The target is the bacterial phosphocarrier protein HPr.

Target sequence: MHKKTIMLNSDEGLHARPAAKFVQKANKYQSEIEIEFCGSRVNGKSIIGIMSLGAYPGENITIMANGVDEKKAVEDLINFLQSGYKEI

Starting antibody Fv, numbered sequentially along each chain: VH: EVQLLESGGGVVQPGGSLRLSCAASGFTDNFPFSNWVRQAPGRGLEWVSAINRSGTYTYYADSVKGRFTISRDNSKNTLYLQMNSLRAEDTAVYYCAKRTGERVSRDDYVFTEYWGQGTLVTVSS VL: DIVMTQSPLSLPVTPGEPASISCRSSQSLLLEDIVTLLDWYLQKPGQSPQLLIYLLSYRASGVPDRFSGSGSGTDFTLKISRVEAEDVGVYYCMQTLQFPLTFGQGTRLEIK

Structure prediction before any mutation:
């Protein structure tokens, strides 16, 4: 398992629109993806799970991946979040 | 069990103020948004205001902007609506509503949404 | 603001028969080709509203499978395959794509 905690620094955080973009990105990896926020842990590939987090800019989240591409998945998803949900 | 209970409604004159409360009990899951929704007598539902979990983002319907202030106290698990400069058209039952995601299997979630019973606000001369 | 328009506004039905309620949004509710941000609510007489359908087609917990939601980006339908007496009330569609959140006007379902 690989994990990293980051502060959300985009204008939108992880509500409906950013959540949809994150889920699209997360589904490209083989690893299981989870996000932890405020004691809640959700499937990072589930749109309902991600929308239920309600994480906003300035809040910390932990991205966790477990699988063959776990390191690349975490790094790519963090870069995606920190770039304002742009493909890198 | 999760319960939401609104309070603070009553009869006030135009221009008056009221503070509504919505106390949550029985569940500690994170709610990404908490909402106030109102319904004038014999009318449909109207969304009034929303606040995110941390309270850093607030949203208002145009009809109440500048007069109503949503807030929350997470230590008391309570949502508030401060209503100032009340008008006759603000007369309604006010509901609080909260939505959460619940895990139903290892990889699957569903939304569950909780509503209070409502509290009546009457603005009349 | 996104305007939500329901039809019909009044829907008398015979128990055991199907019912269909339409909702139209003034702009697309489809987000990133993944999810459509349309919910359906029922308010039974004397009760608070309850969520029936979320994200176009997902049934809320405890909602019978005779209720189904479908639609496009701007045109949505709630179907009840066989109406029961307990289904009486006012049905609302609501969009959650952007603030302010907005409801349709409501459709009153009544037994003939």
């Amino acid at each position: 398992m690989h994990k990293k905690t980051i502060m959300l620094n985009s204008d939108e955080g992880l509500h409906a629109r950013p959540a949809a973009k994150f889920v699209q990105k997360a589904n490209k990896y083989q690893s299981e993806i989870e996000i932890e926020f405020c004691g809640s842990r959700v499937n990072g590939k589930s749109i309902i799970g991600i929308m239920s987090l309600g994480a906003y800019p300035g809040e910390n989240i932990t991205i966790m991946a477990n699988g063959v591409d776990e390191k690349k998945a975490v790094e790519d998803l963090i870069n995606f979040l920190q770039s304002g949900y742009k493909e890198i | 069990e999760v319960q939401l209970l609104e309070s603070g409604g009553g009869v006030v004159q135009p221009g008056g103020s009221l503070r509504l409360s919505c106390a949550a009990s029985g569940f500690t899951d994170n709610f990404p948004f908490s909402n106030w929704v109102r319904q004038a007598p014999g009318r449909g539902l109207e969304w009034v205001s929303a606040i995110n979990r941390s309270g850093t983002y607030t949203y208002y319907a145009d009809s109440v902007k500048g007069r109503f202030t949503i807030s929350r106290d997470n230590s008391k698990n309570t949502l508030y609506l401060q209503m100032n400069s009340l008008r006759a058209e603000d007369t309604a039952v006010y509901y609080c509503a909260k939505r959460t995601g619940e895990r139903v299997s290892r990889d699957d979630y569903v939304f569950t949404e909780y509503w209070g019973q409502g509290t009546l606000v009457t603005v009349s001369s | 603001d996104i305007v939500m328009t329901q039809s019909p506004l009044s829907l008398p039905v015979t128990p055991g028969e199907p019912a269909s309620i339409s909702c139209r949004s003034s702009q697309s509710l489809l987000l990133e080709d993944i999810v459509t941000l349309l919910d359906w609510y029922l308010q039974k007489p004397g009760q608070s509203p309850q969520l029936l359908i979320y994200l176009l087609s997902y049934r809320a917990s405890g909602v019978p499978d005779r209720f189904s939601g479908s639609g496009s980006g701007t045109d949505f339908t709630l179907k009840i395959s066989r109406v029961e007496a307990e289904d009486v009330g006012v049905y609302y569609c609501m969009q959650t794509l952007q603030f302010p959140l907005t409801f349709g006007q409501g459709t009153r379902l009544e037994i003939k």

All structures and effects on binding here come from comparing computed models, not from measurements.

## Mutant 1: heavy-chain 109 and 111

Heavy-chain Tyr109Gln and Phe111Leu, both in CDR-H3, leave predicted affinity about the same. Tyr109 lies against HPr's Val42, Asn43, Ser46, Ile48 and Gly49 and hydrogen-bonds to the Asn43 backbone, while glutamine keeps only Val42, Ile48 and Gly49. Leu111 retains target Ile48 but gives up Met51, which light-chain Leu37 picks up. The replacements could be masking each other, and neither is kept.

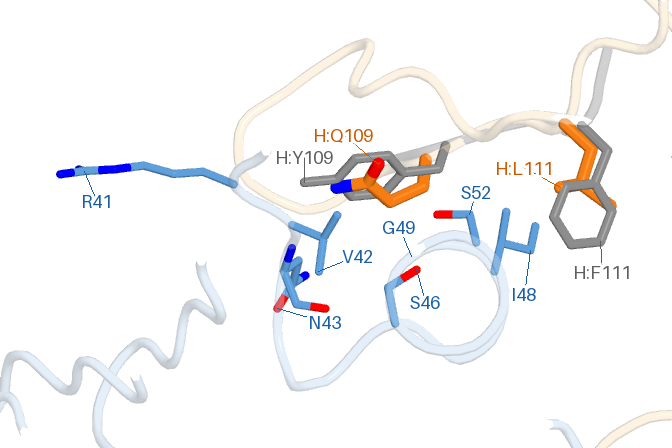
Heavy-chain Tyr109Gln and Phe111Leu near HPr's Val42, Asn43 and Ile48, with old side chains gray, new ones orange and target residues blue. Only one of the repeated predictions is pictured each time, with dashes for its possible hydrogen bonds; the text counts only contacts that most of the models share.

## Mutant 2: heavy-chain 33

Heavy-chain Phe33Ile in CDR-H1 makes no real difference to predicted binding. The phenylalanine rests against HPr's Tyr56, which isoleucine only grazes, so this aromatic pairing seems to contribute little. The starting design remains the current lead.

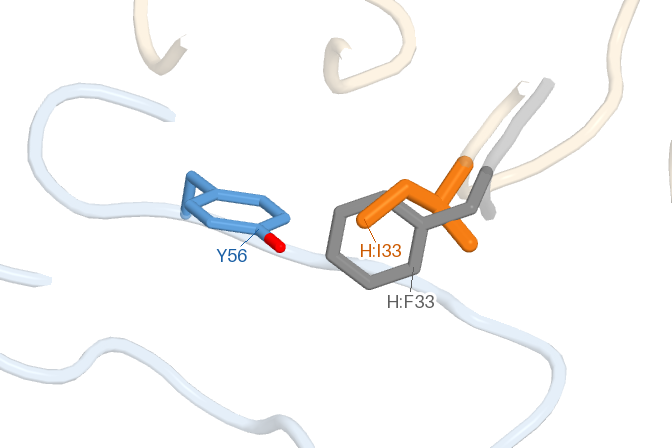
Heavy-chain Phe33Ile beside HPr's Tyr56.

## Mutant 3: light-chain 32 and 37

Light-chain Glu32Ala and Leu37Phe, both in CDR-L1, are predicted to boost binding. Alanine gives up the salt bridge to HPr's Arg17 and the contact with Lys21, but keeps the hydrogen bond from its own backbone to Gln24. Leu37 hardly reaches target Ala16 and Met51, whereas phenylalanine sits against both, plus Ala20. Light-chain Ile34 and Leu97 also gain target Val23 and Arg17, respectively, while Leu31 loses Ala16.

Better coverage of this nonpolar helical surface may outweigh the salt bridge, though neither replacement can be credited alone. Both enter the current lead.

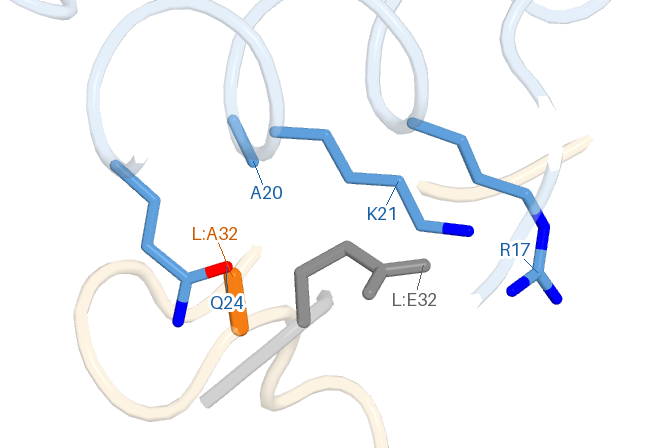
Light-chain Glu32Ala with HPr's Arg17, Ala20, Lys21 and Gln24.

## Mutant 4: light-chain 34 and 58

With light-chain Ile34Ser in CDR-L1 and Tyr58Asn in CDR-L2, predicted affinity holds steady. Ile34 touches HPr's Ala20, Val23 and Gln24, and Tyr58 touches Ile48, but neither smaller polar residue makes a lasting contact. The lost contacts appear dispensable, and the current lead is unchanged.

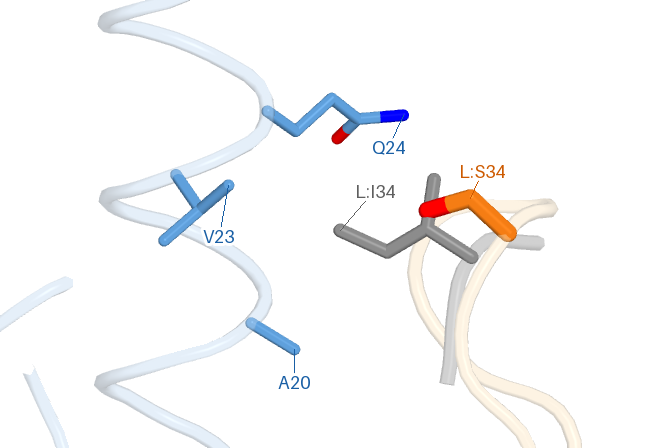
Light-chain Ile34Ser with HPr's Ala20, Val23 and Gln24.

## Mutant 5: heavy-chain 32

Heavy-chain Pro32Val in CDR-H1 has essentially no predicted effect. Proline contacts HPr's Ser52 and Gly54, and the similarly sized valine keeps Ser52. The ring does not seem essential, but proline stays.

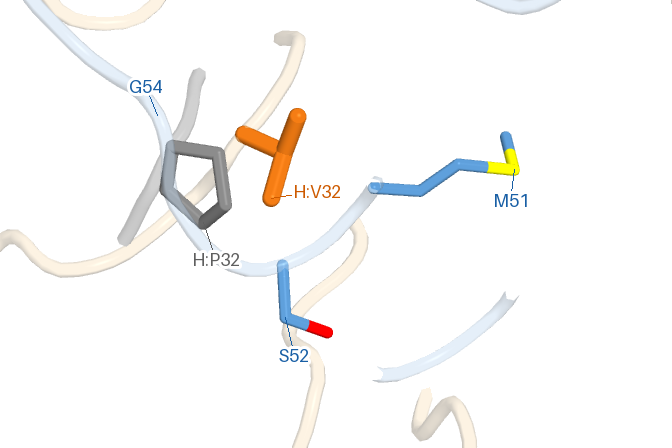
Heavy-chain Pro32Val near HPr's Met51, Ser52 and Gly54.

## Mutant 6: heavy-chain 59

Predicted binding is about level after heavy-chain Tyr59Asp in CDR-H2. Tyrosine only brushes HPr's His15, and aspartate has no stable partner, so there is probably little to lose. Elsewhere, heavy-chain Ser54 gains a hydrogen bond to target Glu59 and heavy-chain Arg106 a salt bridge to target Glu32, while heavy-chain Tyr57 leaves target Pro57. The replacement is dropped.

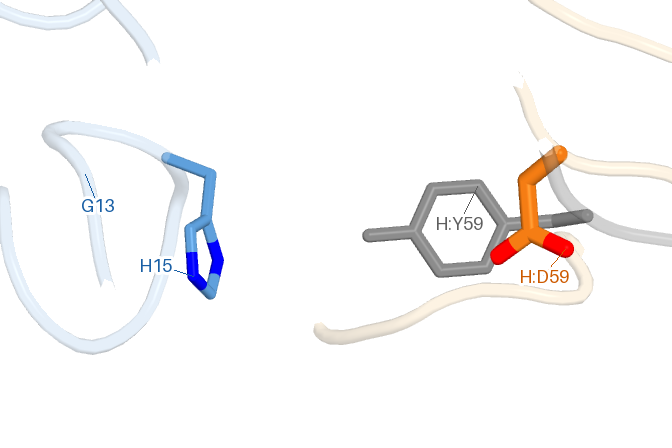
Heavy-chain Tyr59Asp near HPr's Gly13 and His15.

## Mutant 7: heavy-chain 52 and 109

Heavy-chain Asn52Lys in CDR-H2 and Tyr109Phe together leave predicted affinity much as it was. Position 52 trades contact with HPr's Tyr56 for a hydrogen bond to the Glu12 backbone. Phe109 lacks the hydroxyl and loses target Asn43 and Ser46, but still covers Val42, Ile48 and Gly49 and adds Ser52.

Heavy-chain Phe33 and Tyr57 also leave target Tyr56, and heavy-chain Asp107 approaches the like-charged target Glu34. Gains and losses may cancel, and neither replacement is adopted.

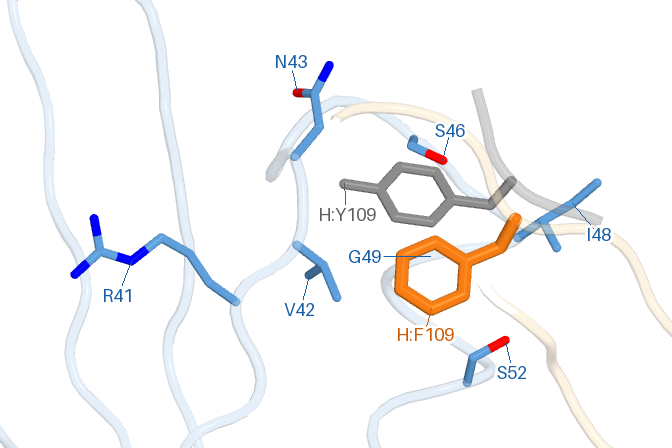
Heavy-chain Tyr109Phe among HPr's Val42, Asn43, Ile48, Gly49 and Ser52.

## Mutant 8: light-chain 99

Light-chain Phe99Leu in CDR-L3 is predicted to be neutral. The ring just skims HPr's His15 and leucine makes no consistent contact, again suggesting that a marginal touch on this histidine matters little. Phe99 is retained.

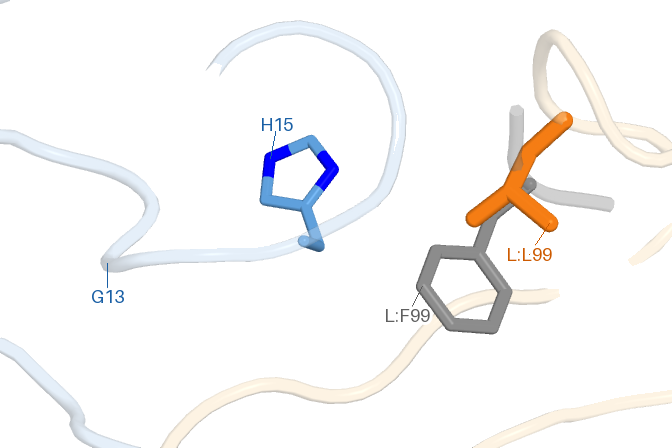
Light-chain Phe99Leu near HPr's Gly13 and His15.

## Mutant 9: light-chain 32

Light-chain Ala32Val scarcely moves predicted affinity. Valine adds HPr's Lys21 to the contacts with Ala20 and Gln24. The hydrogen bond to Gln24 comes from the binder's backbone, which presumably explains why it survives with glutamate, alanine and valine alike. The current lead keeps alanine.

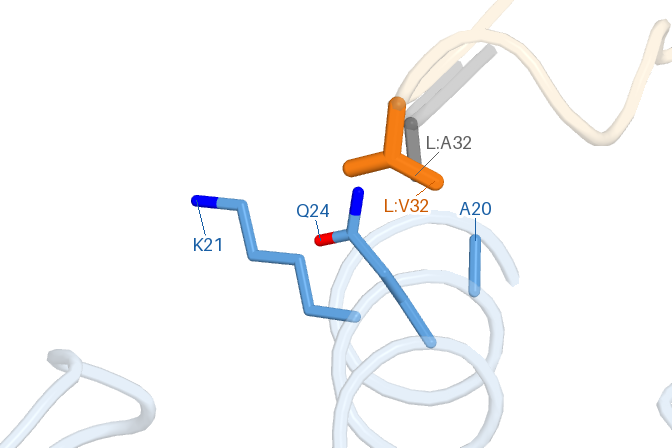
Light-chain Ala32Val with HPr's Ala20, Lys21 and Gln24.

## Mutant 10: heavy-chain 101

Heavy-chain Gly101Gln in CDR-H3 is predicted to diminish binding sharply. Glycine makes only glancing contact with HPr's Ser52, and with glutamine the complex cannot be modelled reliably. There may be no room for the side chain, or the loop may need backbone angles that favor glycine, but the contacts cannot settle this. Gly101 stays.

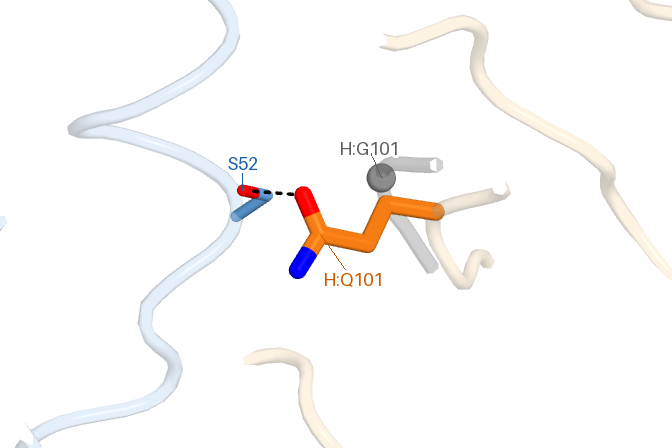
Heavy-chain Gly101Gln beside HPr's Ser52.

## Mutant 11: heavy-chain 111

With heavy-chain Phe111Leu on its own, predicted affinity increases. Phenylalanine contacts HPr's Ile48 and Met51, while leucine hardly meets Ile48, and the antibody shifts on the target. Heavy-chain Phe31 now lies against Ile48 and Met51, and heavy-chain Asn30 reaches target Ser52. Heavy-chain Pro32 loses that serine, and heavy-chain Phe33 and Asn52 lose target Tyr56.

The smaller side chain plausibly lets CDR-H1 settle onto the hydrophobic patch. Mutant 1 showed no such benefit, but it also carried Tyr109Gln and had the original light chain. Leu111 joins the current lead.

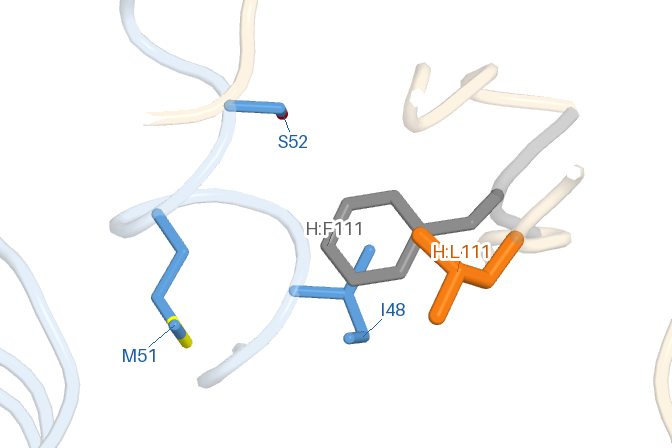
Heavy-chain Phe111Leu with HPr's Ile48, Met51 and Ser52.

## Mutant 12: heavy-chain 31

Predicted affinity decreases steeply with heavy-chain Phe31Ser in CDR-H1. The ring covers HPr's Ile48, Met51 and Ser52, whereas serine holds no steady contact. Heavy-chain Asn30 loses target Ser52 too, and Pro32 loses target His15 and Met51, although light-chain Phe37 gains Met51. A small polar residue apparently cannot anchor this loop on the nonpolar surface, so Phe31 remains.

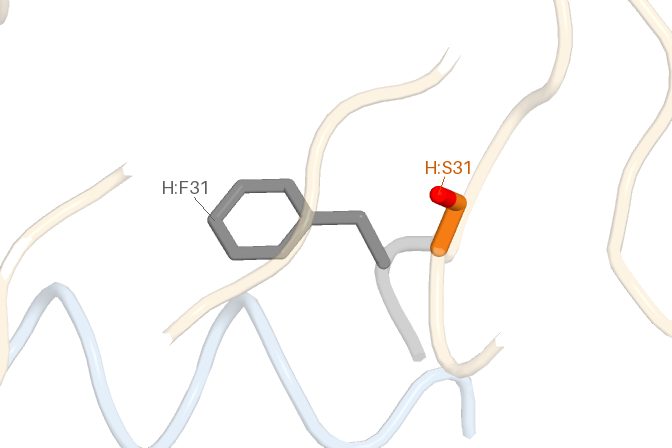
Heavy-chain Phe31Ser, with the old binder laid onto the new pose and no target residue close enough to draw.

## Mutant 13: light-chain 31

Light-chain Leu31Thr in CDR-L1 is predicted to boost binding. Both residues contact HPr's Arg17 and Ala20. Light-chain Val35 gains target Ala20, while heavy-chain Phe31 loses target Ile48. A shorter, more polar side chain may fit better beside the arginine, though the contacts do not clearly explain the gain. This mutant becomes the current lead.

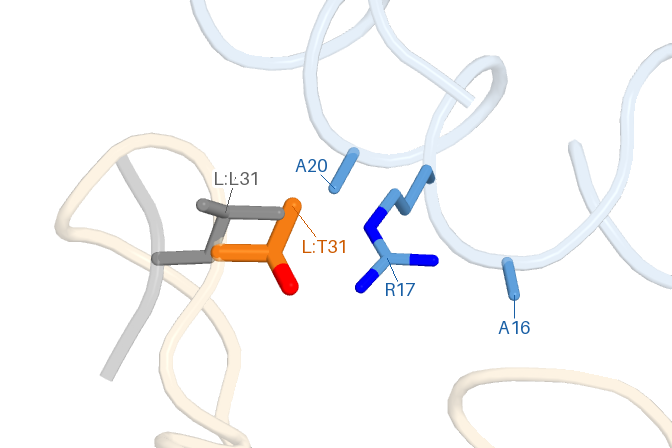
Light-chain Leu31Thr with HPr's Ala16, Arg17 and Ala20.

## Mutant 14: heavy-chain 53

Heavy-chain Arg53Val in CDR-H2 brings a large decrease in predicted affinity. Arginine hydrogen-bonds to the backbone of HPr's Leu53. Valine instead touches target Phe37, and its backbone and that of heavy-chain Ser54 bond to target Glu59. Heavy-chain Leu111 gains target Ser52, and light-chain Tyr58 gains target Ile48.

These additions do not compensate. A long hydrogen-bond donor probably suits the exposed carbonyls at the end of this target helix, which valine's side chain cannot satisfy. Arg53 is kept.

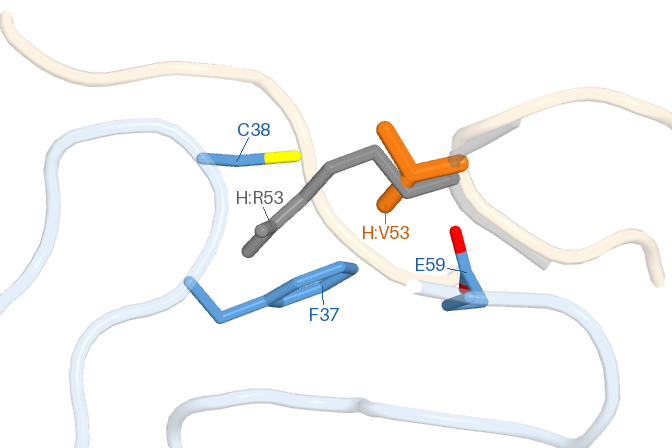
Heavy-chain Arg53Val near HPr's Phe37, Cys38 and Glu59, with the old binder laid onto the new pose.

## Mutant 15: heavy-chain 100

Heavy-chain Thr100Val in CDR-H3 is predicted to diminish binding. Threonine has no regular target contact, while valine grazes HPr's Ser52 and the backbone of heavy-chain Gly101 gains a hydrogen bond to it. The contacts do not account for the loss; perhaps the threonine hydroxyl supports the loop's shape. Thr100 stays.

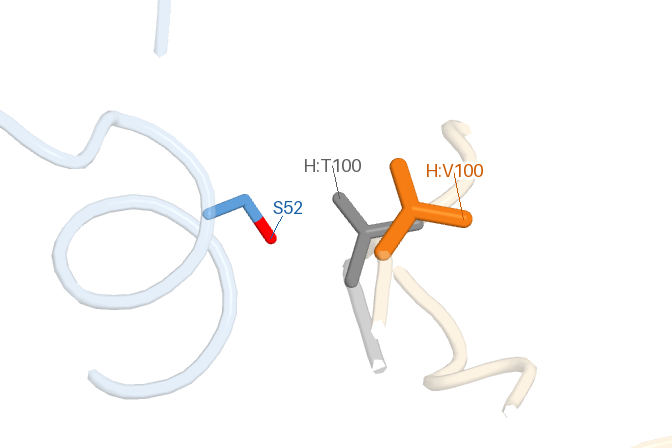
Heavy-chain Thr100Val beside HPr's Ser52.

## Mutant 16: heavy-chain 109

With heavy-chain Tyr109Leu, predicted affinity decreases. Of tyrosine's broad footprint, leucine keeps only HPr's Ile48, and the hydrogen bond to the Asn43 backbone disappears. Glutamine and phenylalanine also lacked that bond, yet still reached target Val42 and Gly49 in neutral mutants. Coverage may therefore matter more than the bond, although those mutants had second replacements and different backgrounds. Tyrosine is retained.

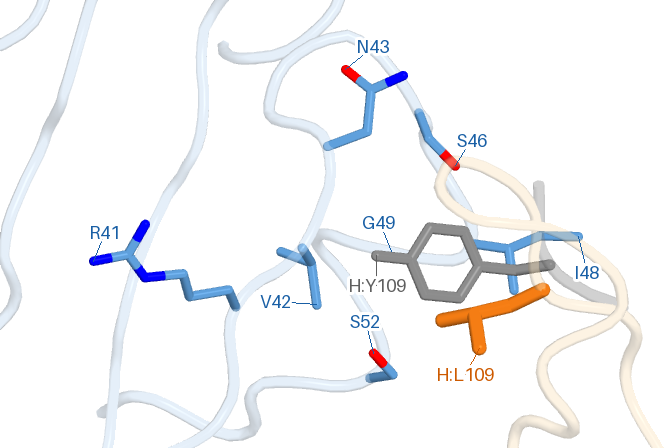
Heavy-chain Tyr109Leu among HPr's Val42, Asn43, Ser46, Ile48 and Gly49.

## What HPr wants from a binder

The best design is mutant 13, carrying heavy-chain Phe111Leu and light-chain Leu31Thr, Glu32Ala and Leu37Phe. It is predicted to bind far better than the starting antibody, with moderate confidence in the modelled interface.

Final sequence: VH: EVQLLESGGGVVQPGGSLRLSCAASGFTDNFPFSNWVRQAPGRGLEWVSAINRSGTYTYYADSVKGRFTISRDNSKNTLYLQMNSLRAEDTAVYYCAKRTGERVSRDDYVLTEYWGQGTLVTVSS VL: DIVMTQSPLSLPVTPGEPASISCRSSQSLLTADIVTFLDWYLQKPGQSPQLLIYLLSYRASGVPDRFSGSGSGTDFTLKISRVEAEDVGVYYCMQTLQFPLTFGQGTRLEIK

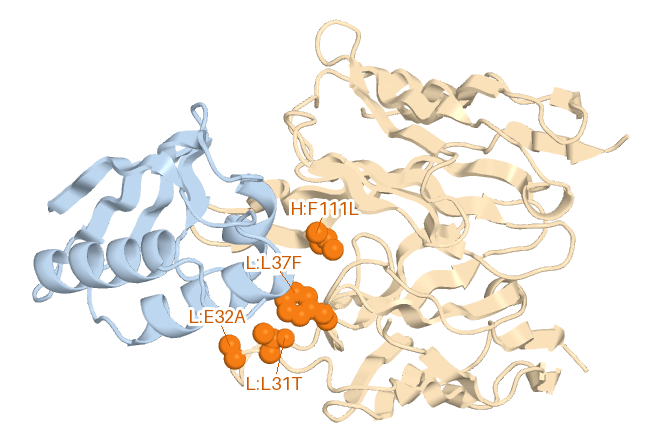
The final complex, with HPr pale blue, the antibody pale orange and side chains that differ from the start as orange spheres.

The predictions favor nonpolar coverage of HPr's helical face around Ala16, Ala20, Ile48 and Met51. On the light chain, that means threonine at 31 and, as a pair, a small residue at 32 with phenylalanine at 37. The starting salt bridge to target Arg17 appears dispensable.

On the heavy chain, they favor a side chain at 109 that spans target Val42, Ile48 and Gly49, as tyrosine does, along with arginine at 53 to bond to the target's Leu53 backbone and leucine at 111. Phenylalanine at 31 is also worth keeping, although its evidence predates the final model, where it is no longer a main contact.

The replacements to avoid, on these predictions, are heavy-chain Phe31Ser, Arg53Val and Gly101Gln above all, then Thr100Val and Tyr109Leu. Changing contacts with HPr's His15 and Tyr56 appears to offer little, and extra contacts alone do not guarantee better predicted binding.